# Substitutions in an antibody Fv against a DUF1330 protein

The target was a DUF1330 domain-containing protein from Pseudomonadota. Its site was largely helical and combined charged, polar and hydrophobic side chains.

Target sequence: MTAYLIVYRETPVTDPEAIAEYSRRNQENAPASQAQFSVVPRVVYGKAEGLEGPTPDGVVMLEFPTVEAARGWYESEAYQQAIPFRLKAAKWRVVLVEGLG

Starting Fv: VH: EVQLEQSGAELMKPGASVKISCKATGYTITKHFMEWIKQRPGHSLEWIGEILAKNGLKYYNEKVKGKVTFTADASSNTAYMQLSSLTSEDSAVYYCARNHEGFDYWGQGTTLTVSS VL: DIELTQSPATLSVTPGDSVSLSCRASQSVKKGLHWYQQKSHESPRLLIKYVTTRESGIPSRFSGSGSGTDFTLSINSVETEDFGVYFCQQGRDFPFTFGGGTKLDIK

Predicted complex (target, then binder):
Amino acid sequence: MTAYLIVYRETPVTDPEAIAEYSRRNQENAPASQAQFSVVPRVVYGKAEGLEGPTPDGVVMLEFPTVEAARGWYESEAYQQAIPFRLKAAKWRVVLVEGLG
Amino acid sequence: EVQLEQSGAELMKPGASVKISCKATGYTITKHFMEWIKQRPGHSLEWIGEILAKNGLKYYNEKVKGKVTFTADASSNTAYMQLSSLTSEDSAVYYCARNHEGFDYWGQGTTLTVSS
Amino acid sequence: DIELTQSPATLSVTPGDSVSLSCRASQSVKKGLHWYQQKSHESPRLLIKYVTTRESGIPSRFSGSGSGTDFTLSINSVETEDFGVYFCQQGRDFPFTFGGGTKLDIK
């Protein structure tokens, strides 16, 4: 079962240095994350239109081959070390959702 | 062997300032945040804040706003914490610690006594 | 600020007993919780990172469990060197915070 992590940035970035540190850590870890969890970015802050309700400031969608891989990536020590910087930088909603297959 | 060696105990008067050092060996302080933690006798640990020497990025606990300043010197592999306008409430042991997936290495602590 | 409440404050046991120490967060920290041990006159020592992962050199009698707001440190068959104070710490949200500690004492 494919799985998706959908990340909504609900507000503008209020700490540009924090979001930069988060991004730097993700870039540094990207090869290992791809090798271990088979993560595939499908949306990375593409232009978004709020059709109902407020438009999020940005959207990221990551695809994984399984729920276990998605959860494993999110819970990995490398990603968990990066999370405080993301949380400092804006308000967020993150969901893990099963795909069709 | 990662080690963090802190400067020695300090006896200070109220209103003074003090600068505590934390010298790292076994790794480069530009690679991981250095954390600063306060522990008063009979109290829990209190996070003061952190600094990354690579770019000077700092975060302070709001409770220490205006009291504490972090600096770091990459060439000497040493981080510093300055406390100003000392009061008896600043009497504590102060630790530095490396943050690499938790606070994995701690300095030996620096005891600060502010006599009234 | 995320408040961490540890219970009990003091736990008196005999070597060989198995114990569980509780840490409750005022809001979810997901897996961003760590455990430290501080023996008398020593610096704290990282025991468990990210709820369940033992730090290198930590005996297997130590284990962690939980998620979100409720966390447990378990010590199977307490040894005399385990007496001291145990702190939980959340590293998910600034400001990082510590619990009040649980003192593990000899009965």
């Amino acid at each position: 079962m494919t799985a998706y992590l959908i990340v909504y940035r609900e507000t503008p970035v209020t700490d540009p240095e924090a979001i930069a540190e988060y991004s730097r850590r993700n870039q540094e870890n990207a090869p290992a994350s791809q090798a271990q969890f088979s993560v595939v970015p499908r949306v990375v802050y593409g232009k978004a239109e709020g059709l109902e309700g407020p438009t999020p400031d940005g959207v990221v969608m990551l695809e994984f081959p399984t729920v276990e891989a998605a959860r494993g990536w999110y819970e990995s020590e490398a990603y968990q070390q990066a999370i405080p910087f993301r949380l400092k930088a804006a308000k967020w909603r993150v969901v893990l959702v099963e795909g069709l297959g | 062997e990662v080690q963090l060696e802190q400067s020695g105990a300090e006896l200070m008067k109220p209103g003074a300032s003090v600068k505590i050092s934390c010298k790292a060996t076994g790794y480069t302080i530009t690679k991981h945040f250095m954390e600063w933690i306060k522990q008063r006798p009979g109290h829990s640990l209190e996070w003061i804040g952190e600094i990354l020497a690579k770019n000077g990025l700092k975060y302070y606990n709001e409770k220490v706003k205006g009291k504490v300043t972090f600096t770091a010197d990459a060439s000497s592999n040493t981080a510093y914490m300055q406390l100003s306008s000392l009061t008896s409430e600043d009497s504590a042991v102060y630790y530095c610690a490396r943050n690499h997936e938790g606070f994995d290495y701690w300095g030996q602590g620096t005891t600060l006594t502010v006599s009234s | 600020d995320i408040e961490l409440t540890q219970s009990p404050a003091t736990l008196s046991v005999t070597p060989g007993d198995s114990v569980s120490l509780s840490c409750r967060a005022s809001q979810s920290v997901k897996k961003g919780l760590h455990w430290y041990q501080q023996k008398s006159h020593e610096s704290p020592r990282l025991l468990i990172k990210y709820v369940t992962t033992r730090e290198s050199g930590i005996p297997s009698r130590f284990s962690g469990s939980g998620s979100g707001t409720d966390f447990t440190l378990s010590i199977n068959s307490v040894e005399t060197e385990d007496f001291g104070v145990y702190f939980c710490q959340q590293g998910r949200d600034f400001p990082f915070t510590f619990g009040g500690g649980t003192k593990l004492d000899i009965k």

Heavy- and light-chain residues carry the prefixes H: and L:, target residues have none, and numbering is sequential along each chain. All structures and outcomes were computed, not measured, with each effect judged by comparing predicted interfaces. Each design was built on, and compared with, the best so far, called the incumbent.

## Contacts around E21 and Q80

The first design carried H:L57Y in CDR-H2, where leucine lay against E17 and E21. It ranked far lower, and no reliable complex was modelled. The larger ring may not have fitted beside this helix.

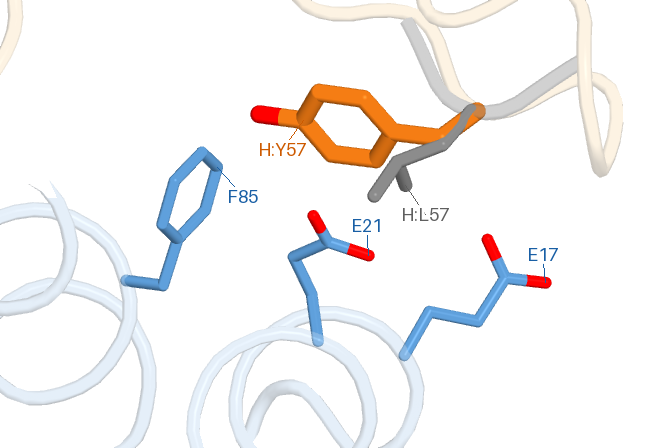
H:L57Y overlaid on the incumbent's pose near E17, E21 and F85, with the old side chain gray, the new one orange and target residues blue. Each close-up shows one of several predicted models, with close polar atoms joined by dashes; only those that persist from model to model count as bonds in the text.

L:G32K replaced a CDR-L1 glycine that only grazed Q80. Predicted affinity decreased sharply, and the Fv could not be placed with confidence, possibly because a long side chain had no room there.

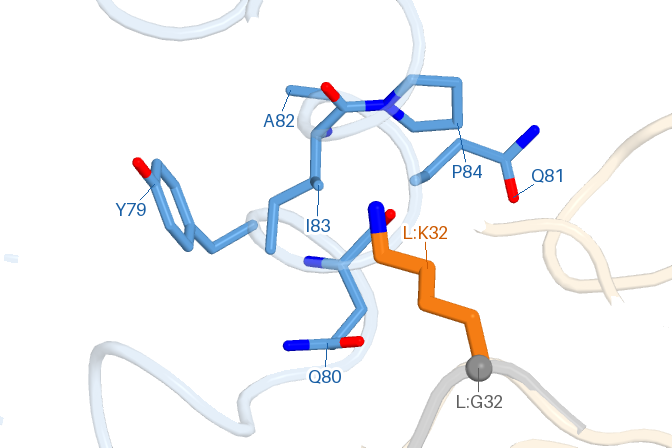
L:G32K overlaid on the incumbent's pose, beside target residues Y79 to P84.

H:F33K and L:Y50N were tested together. H:F33 in CDR-H1 contacted E21 and F85, while L:Y50 in CDR-L2 rested on E77 and Q80 and hydrogen-bonded to Q81. The pair was predicted to weaken binding greatly and gave no dependable pose. Lost aromatic packing was a plausible cause, although neither substitution was tested alone.

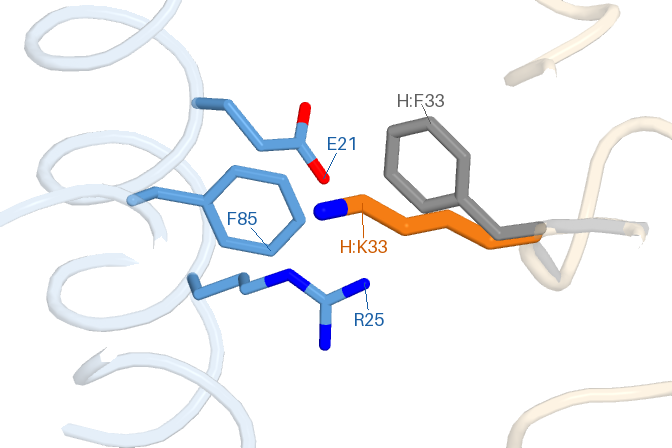
H:F33K overlaid on the incumbent's pose, with E21, R25 and F85.

## Light-chain loops along E75 to K88, and CDR-H2

L:D93W altered a CDR-L3 aspartate in marginal contact with L87. The design ranked lower. Tryptophan did pack against L87, and H:Y59 gained a hydrogen bond to the A18 backbone, so the contacts did not explain the decline.

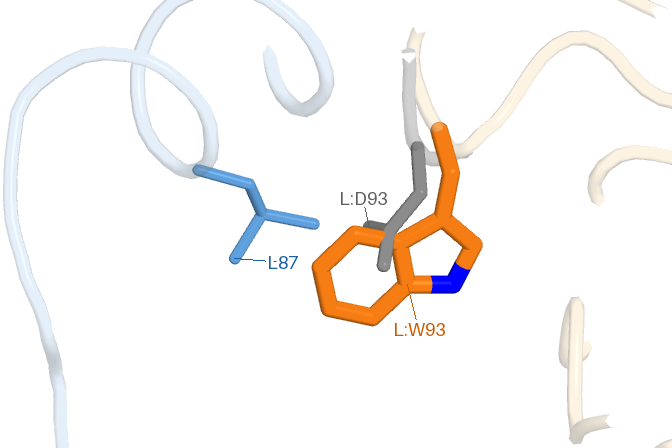
L:D93W beside target residue L87.

In CDR-L1, L:K31Y replaced a lysine lying against E75. Predicted affinity was essentially unchanged, and the incumbent stayed. Tyrosine hydrogen-bonded to E75 and contacted both E75 and Q80, and the bond from H:Y59 to A18 appeared again, but these additions brought no evident benefit.

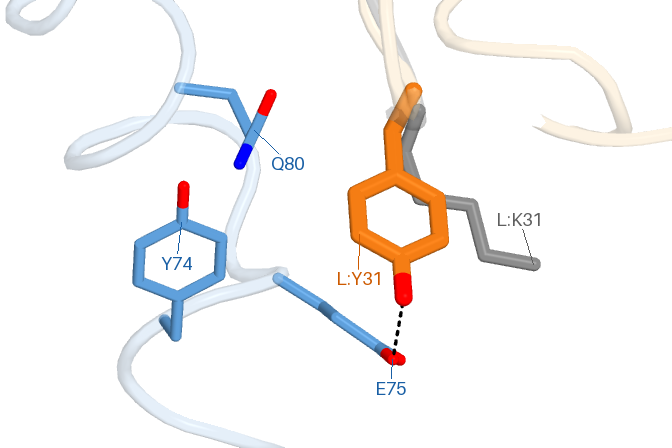
L:K31Y with Y74, E75 and Q80.

L:F94Q changed a CDR-L3 phenylalanine seated against P84, F85 and K88. It was predicted to impair binding severely, leaving the pose uncertain. A polar amide probably suited this largely nonpolar patch poorly.

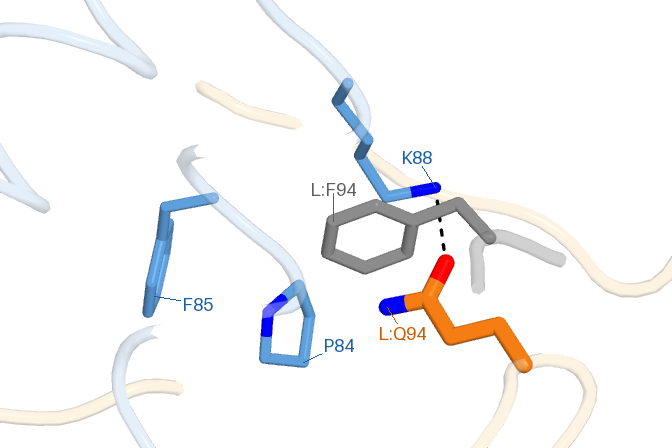
L:F94Q with P84, F85 and K88.

L:F94Y added only a hydroxyl to the same ring. This design also ranked far lower and lacked a reliable pose. Aromatic character was apparently insufficient, and the hydroxyl may have been crowded or costly to bury.

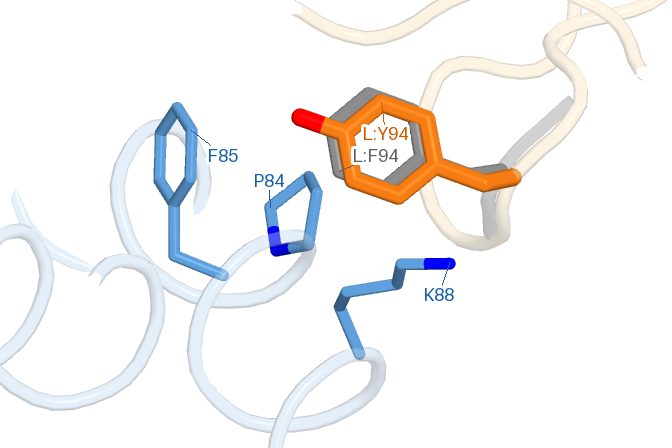
L:F94Y overlaid on the incumbent's pose, with P84, F85 and K88.

The next design combined L:F94M at that patch with H:K54R in CDR-H2, where lysine sat near the likewise positive R24. Predicted affinity increased, and both substitutions entered the incumbent. H:R54 remained close to R24 but now packed against it and formed a salt bridge with E21. L:M94 contacted F85 and K88, though not P84. The salt bridge may have helped, and methionine kept its position nonpolar, unlike glutamine or tyrosine, but the two contributions could not be separated.

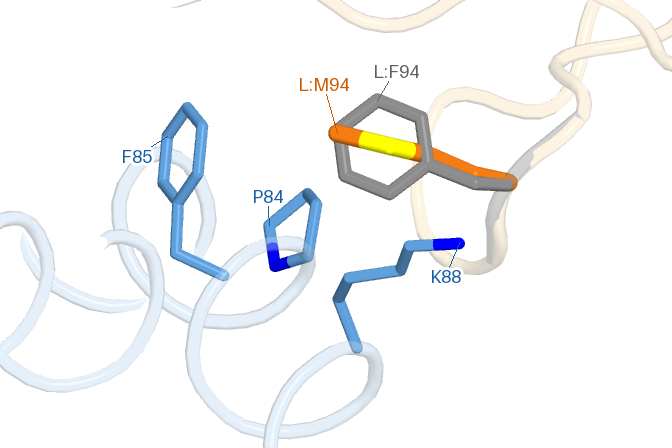
L:F94M with P84, F85 and K88.

## The CDR3 loops and CDR-H1 around Q81 to L87

L:F96G removed a CDR-L3 ring that rested on P84. Binding was predicted to weaken markedly, and no convincing complex emerged. Aromatic rings stack well on proline, and glycine probably left a cavity or loosened the loop.

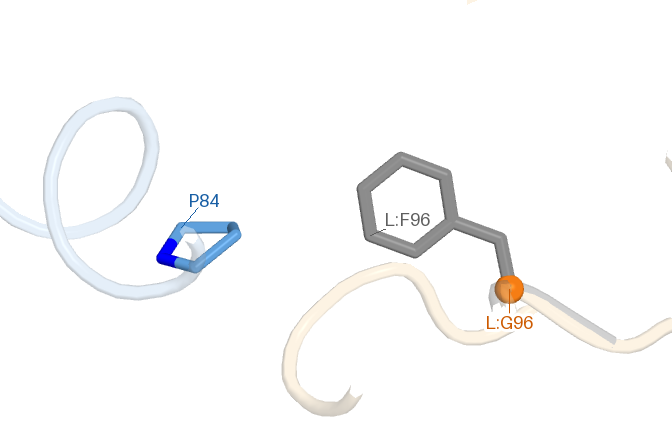
L:F96G overlaid on the incumbent's pose, beside P84.

H:F33Y, at the ring touching E21 and F85, was paired with L:R92K in CDR-L3, where arginine hydrogen-bonded to Y74 and lay along I83 and L87. The design ranked far lower, with no trustworthy pose. The added hydroxyl, the lost guanidinium group or both could have been responsible, although each exchange was conservative.

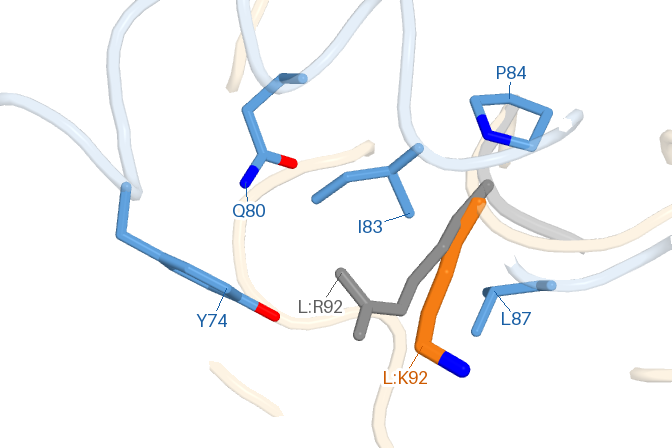
L:R92K overlaid on the incumbent's pose, with Y74, Q80, I83, P84 and L87.

H:N99Q lengthened a CDR-H3 side chain that hydrogen-bonded to Q81. A large decrease in predicted affinity followed. Glutamine made no lasting target contact, H:E101 and L:Y50 each lost a hydrogen bond to Q81, and H:E101 stopped packing against E77. The extra methylene seemingly disturbed the surrounding polar network.

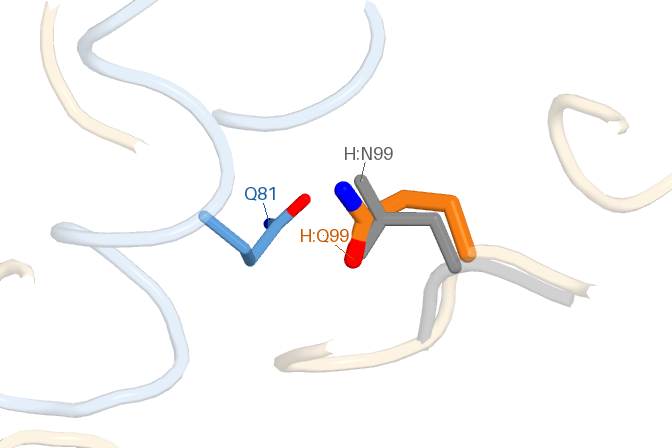
H:N99Q beside target residue Q81.

## CDR-L1 and CDR-L3 near Y74 and P84

L:K30V replaced a CDR-L1 lysine that had no persistent target contact. It was predicted to strengthen binding and was carried forward. Valine packed against Y74, suggesting a useful hydrophobic contact, and L:Y50 gained packing with Q81. Meanwhile, H:N99 and H:E101 lost their hydrogen bonds to Q81, and H:E101 its packing with E77. Those contacts thus appeared dispensable here, so their loss alone may not have explained the H:N99Q result.

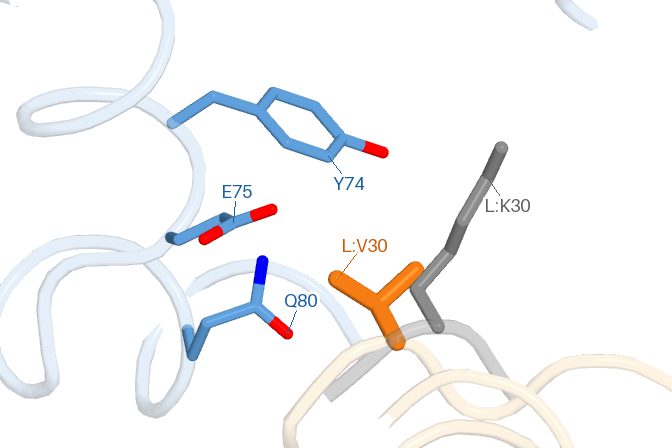
L:K30V with Y74, E75 and Q80.

L:G32Y and L:G91S added side chains at two glycines that lightly brushed Q80 and P84, respectively. Together they were predicted to impair binding greatly, and the complex could not be modelled reliably. Crowding at L:G32 would agree with the earlier lysine result, though the serine could also have contributed.

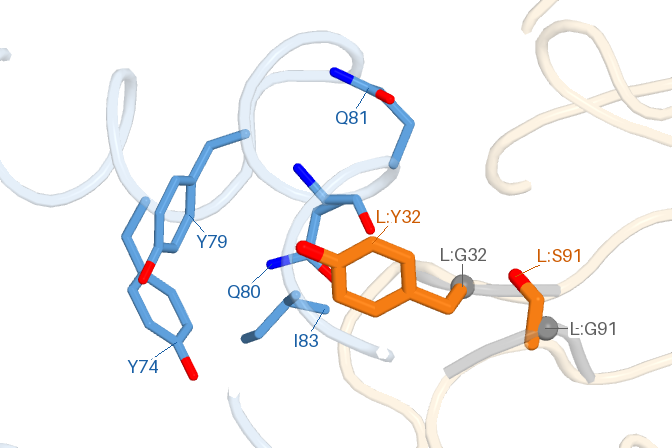
L:G32Y and L:G91S overlaid on the incumbent's pose, with Y74, Y79, Q80, Q81 and I83.

## Heavy-chain positions facing F85 and E77

H:E50L changed a CDR-H2 glutamate that scarcely reached F85. The design ranked lower. Leucine found no stable target contact, and although H:Y59 gained packing with D15, H:L57 lost its packing with E17 and L:Y50 with Q81. The glutamate may have served indirectly, by positioning neighboring side chains.

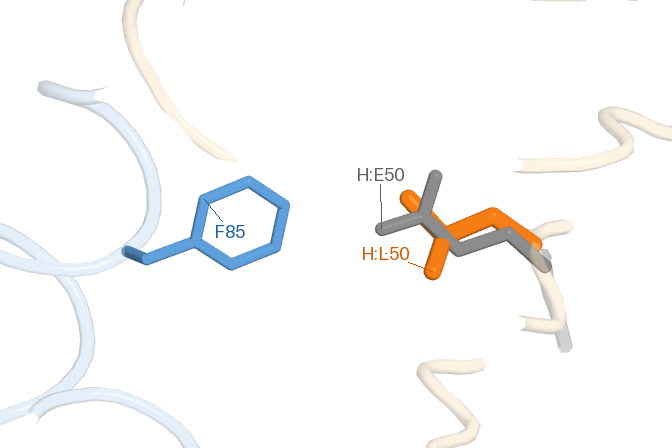
H:E50L beside target residue F85.

H:E101Y replaced a CDR-H3 glutamate lying near the similarly negative E77. The substitution was predicted to improve binding and was kept. Tyrosine lay against E77, A78 and Q81, with packing also gained between H:Y59 and D15 and between L:M94 and K88. It probably relieved charge repulsion while covering more of the helix.

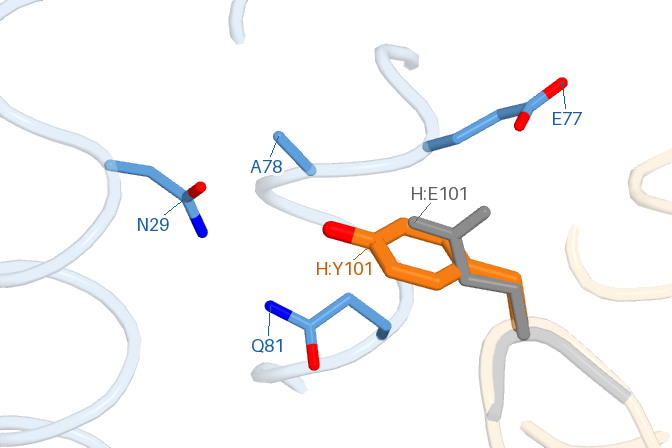
H:E101Y with N29, E77, A78 and Q81.

## The whole interface

The best design carried H:K54R, H:E101Y, L:K30V and L:F94M. It ranked far higher than the starting Fv, and its interface was predicted with confidence.

Final Fv: VH: EVQLEQSGAELMKPGASVKISCKATGYTITKHFMEWIKQRPGHSLEWIGEILARNGLKYYNEKVKGKVTFTADASSNTAYMQLSSLTSEDSAVYYCARNHYGFDYWGQGTTLTVSS VL: DIELTQSPATLSVTPGDSVSLSCRASQSVVKGLHWYQQKSHESPRLLIKYVTTRESGIPSRFSGSGSGTDFTLSINSVETEDFGVYFCQQGRDMPFTFGGGTKLDIK

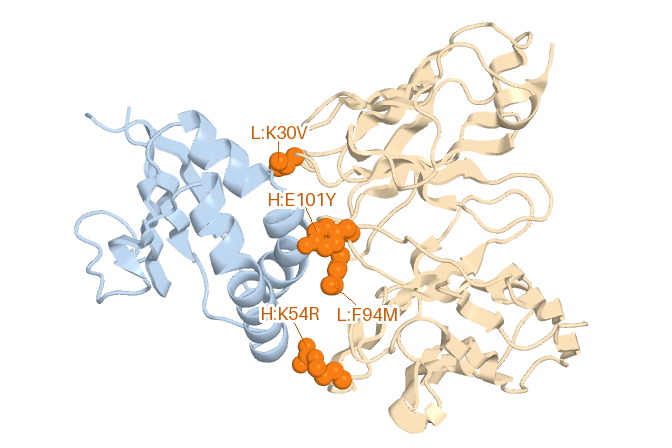
The final complex, with the target pale blue, the binder pale orange and side chains that differ from the start as orange spheres.

The predictions favored nonpolar side chains over P84 and F85, supplied by H:F33, L:F96 and methionine or phenylalanine at L:94. They also favored tyrosines at L:50 and H:101 along E77 to Q81, valine at L:30 against Y74, leucine at H:57 against E17, and arginines at H:54 beside E21 and at L:92 beside Y74, I83 and L87. Support for H:F33, H:R54, L:Y50, L:R92 and L:M94 came only from contacts and paired substitutions.

The predictions disfavored polar groups at L:94, an acid at H:101 facing E77, removal of the L:F96 ring, larger residues at H:57, H:99 and L:32, and the hydrophobic replacements tried at H:50 and L:93. Overall, they favored preserving the close fit at the center while adding packing and better-matched charge around it.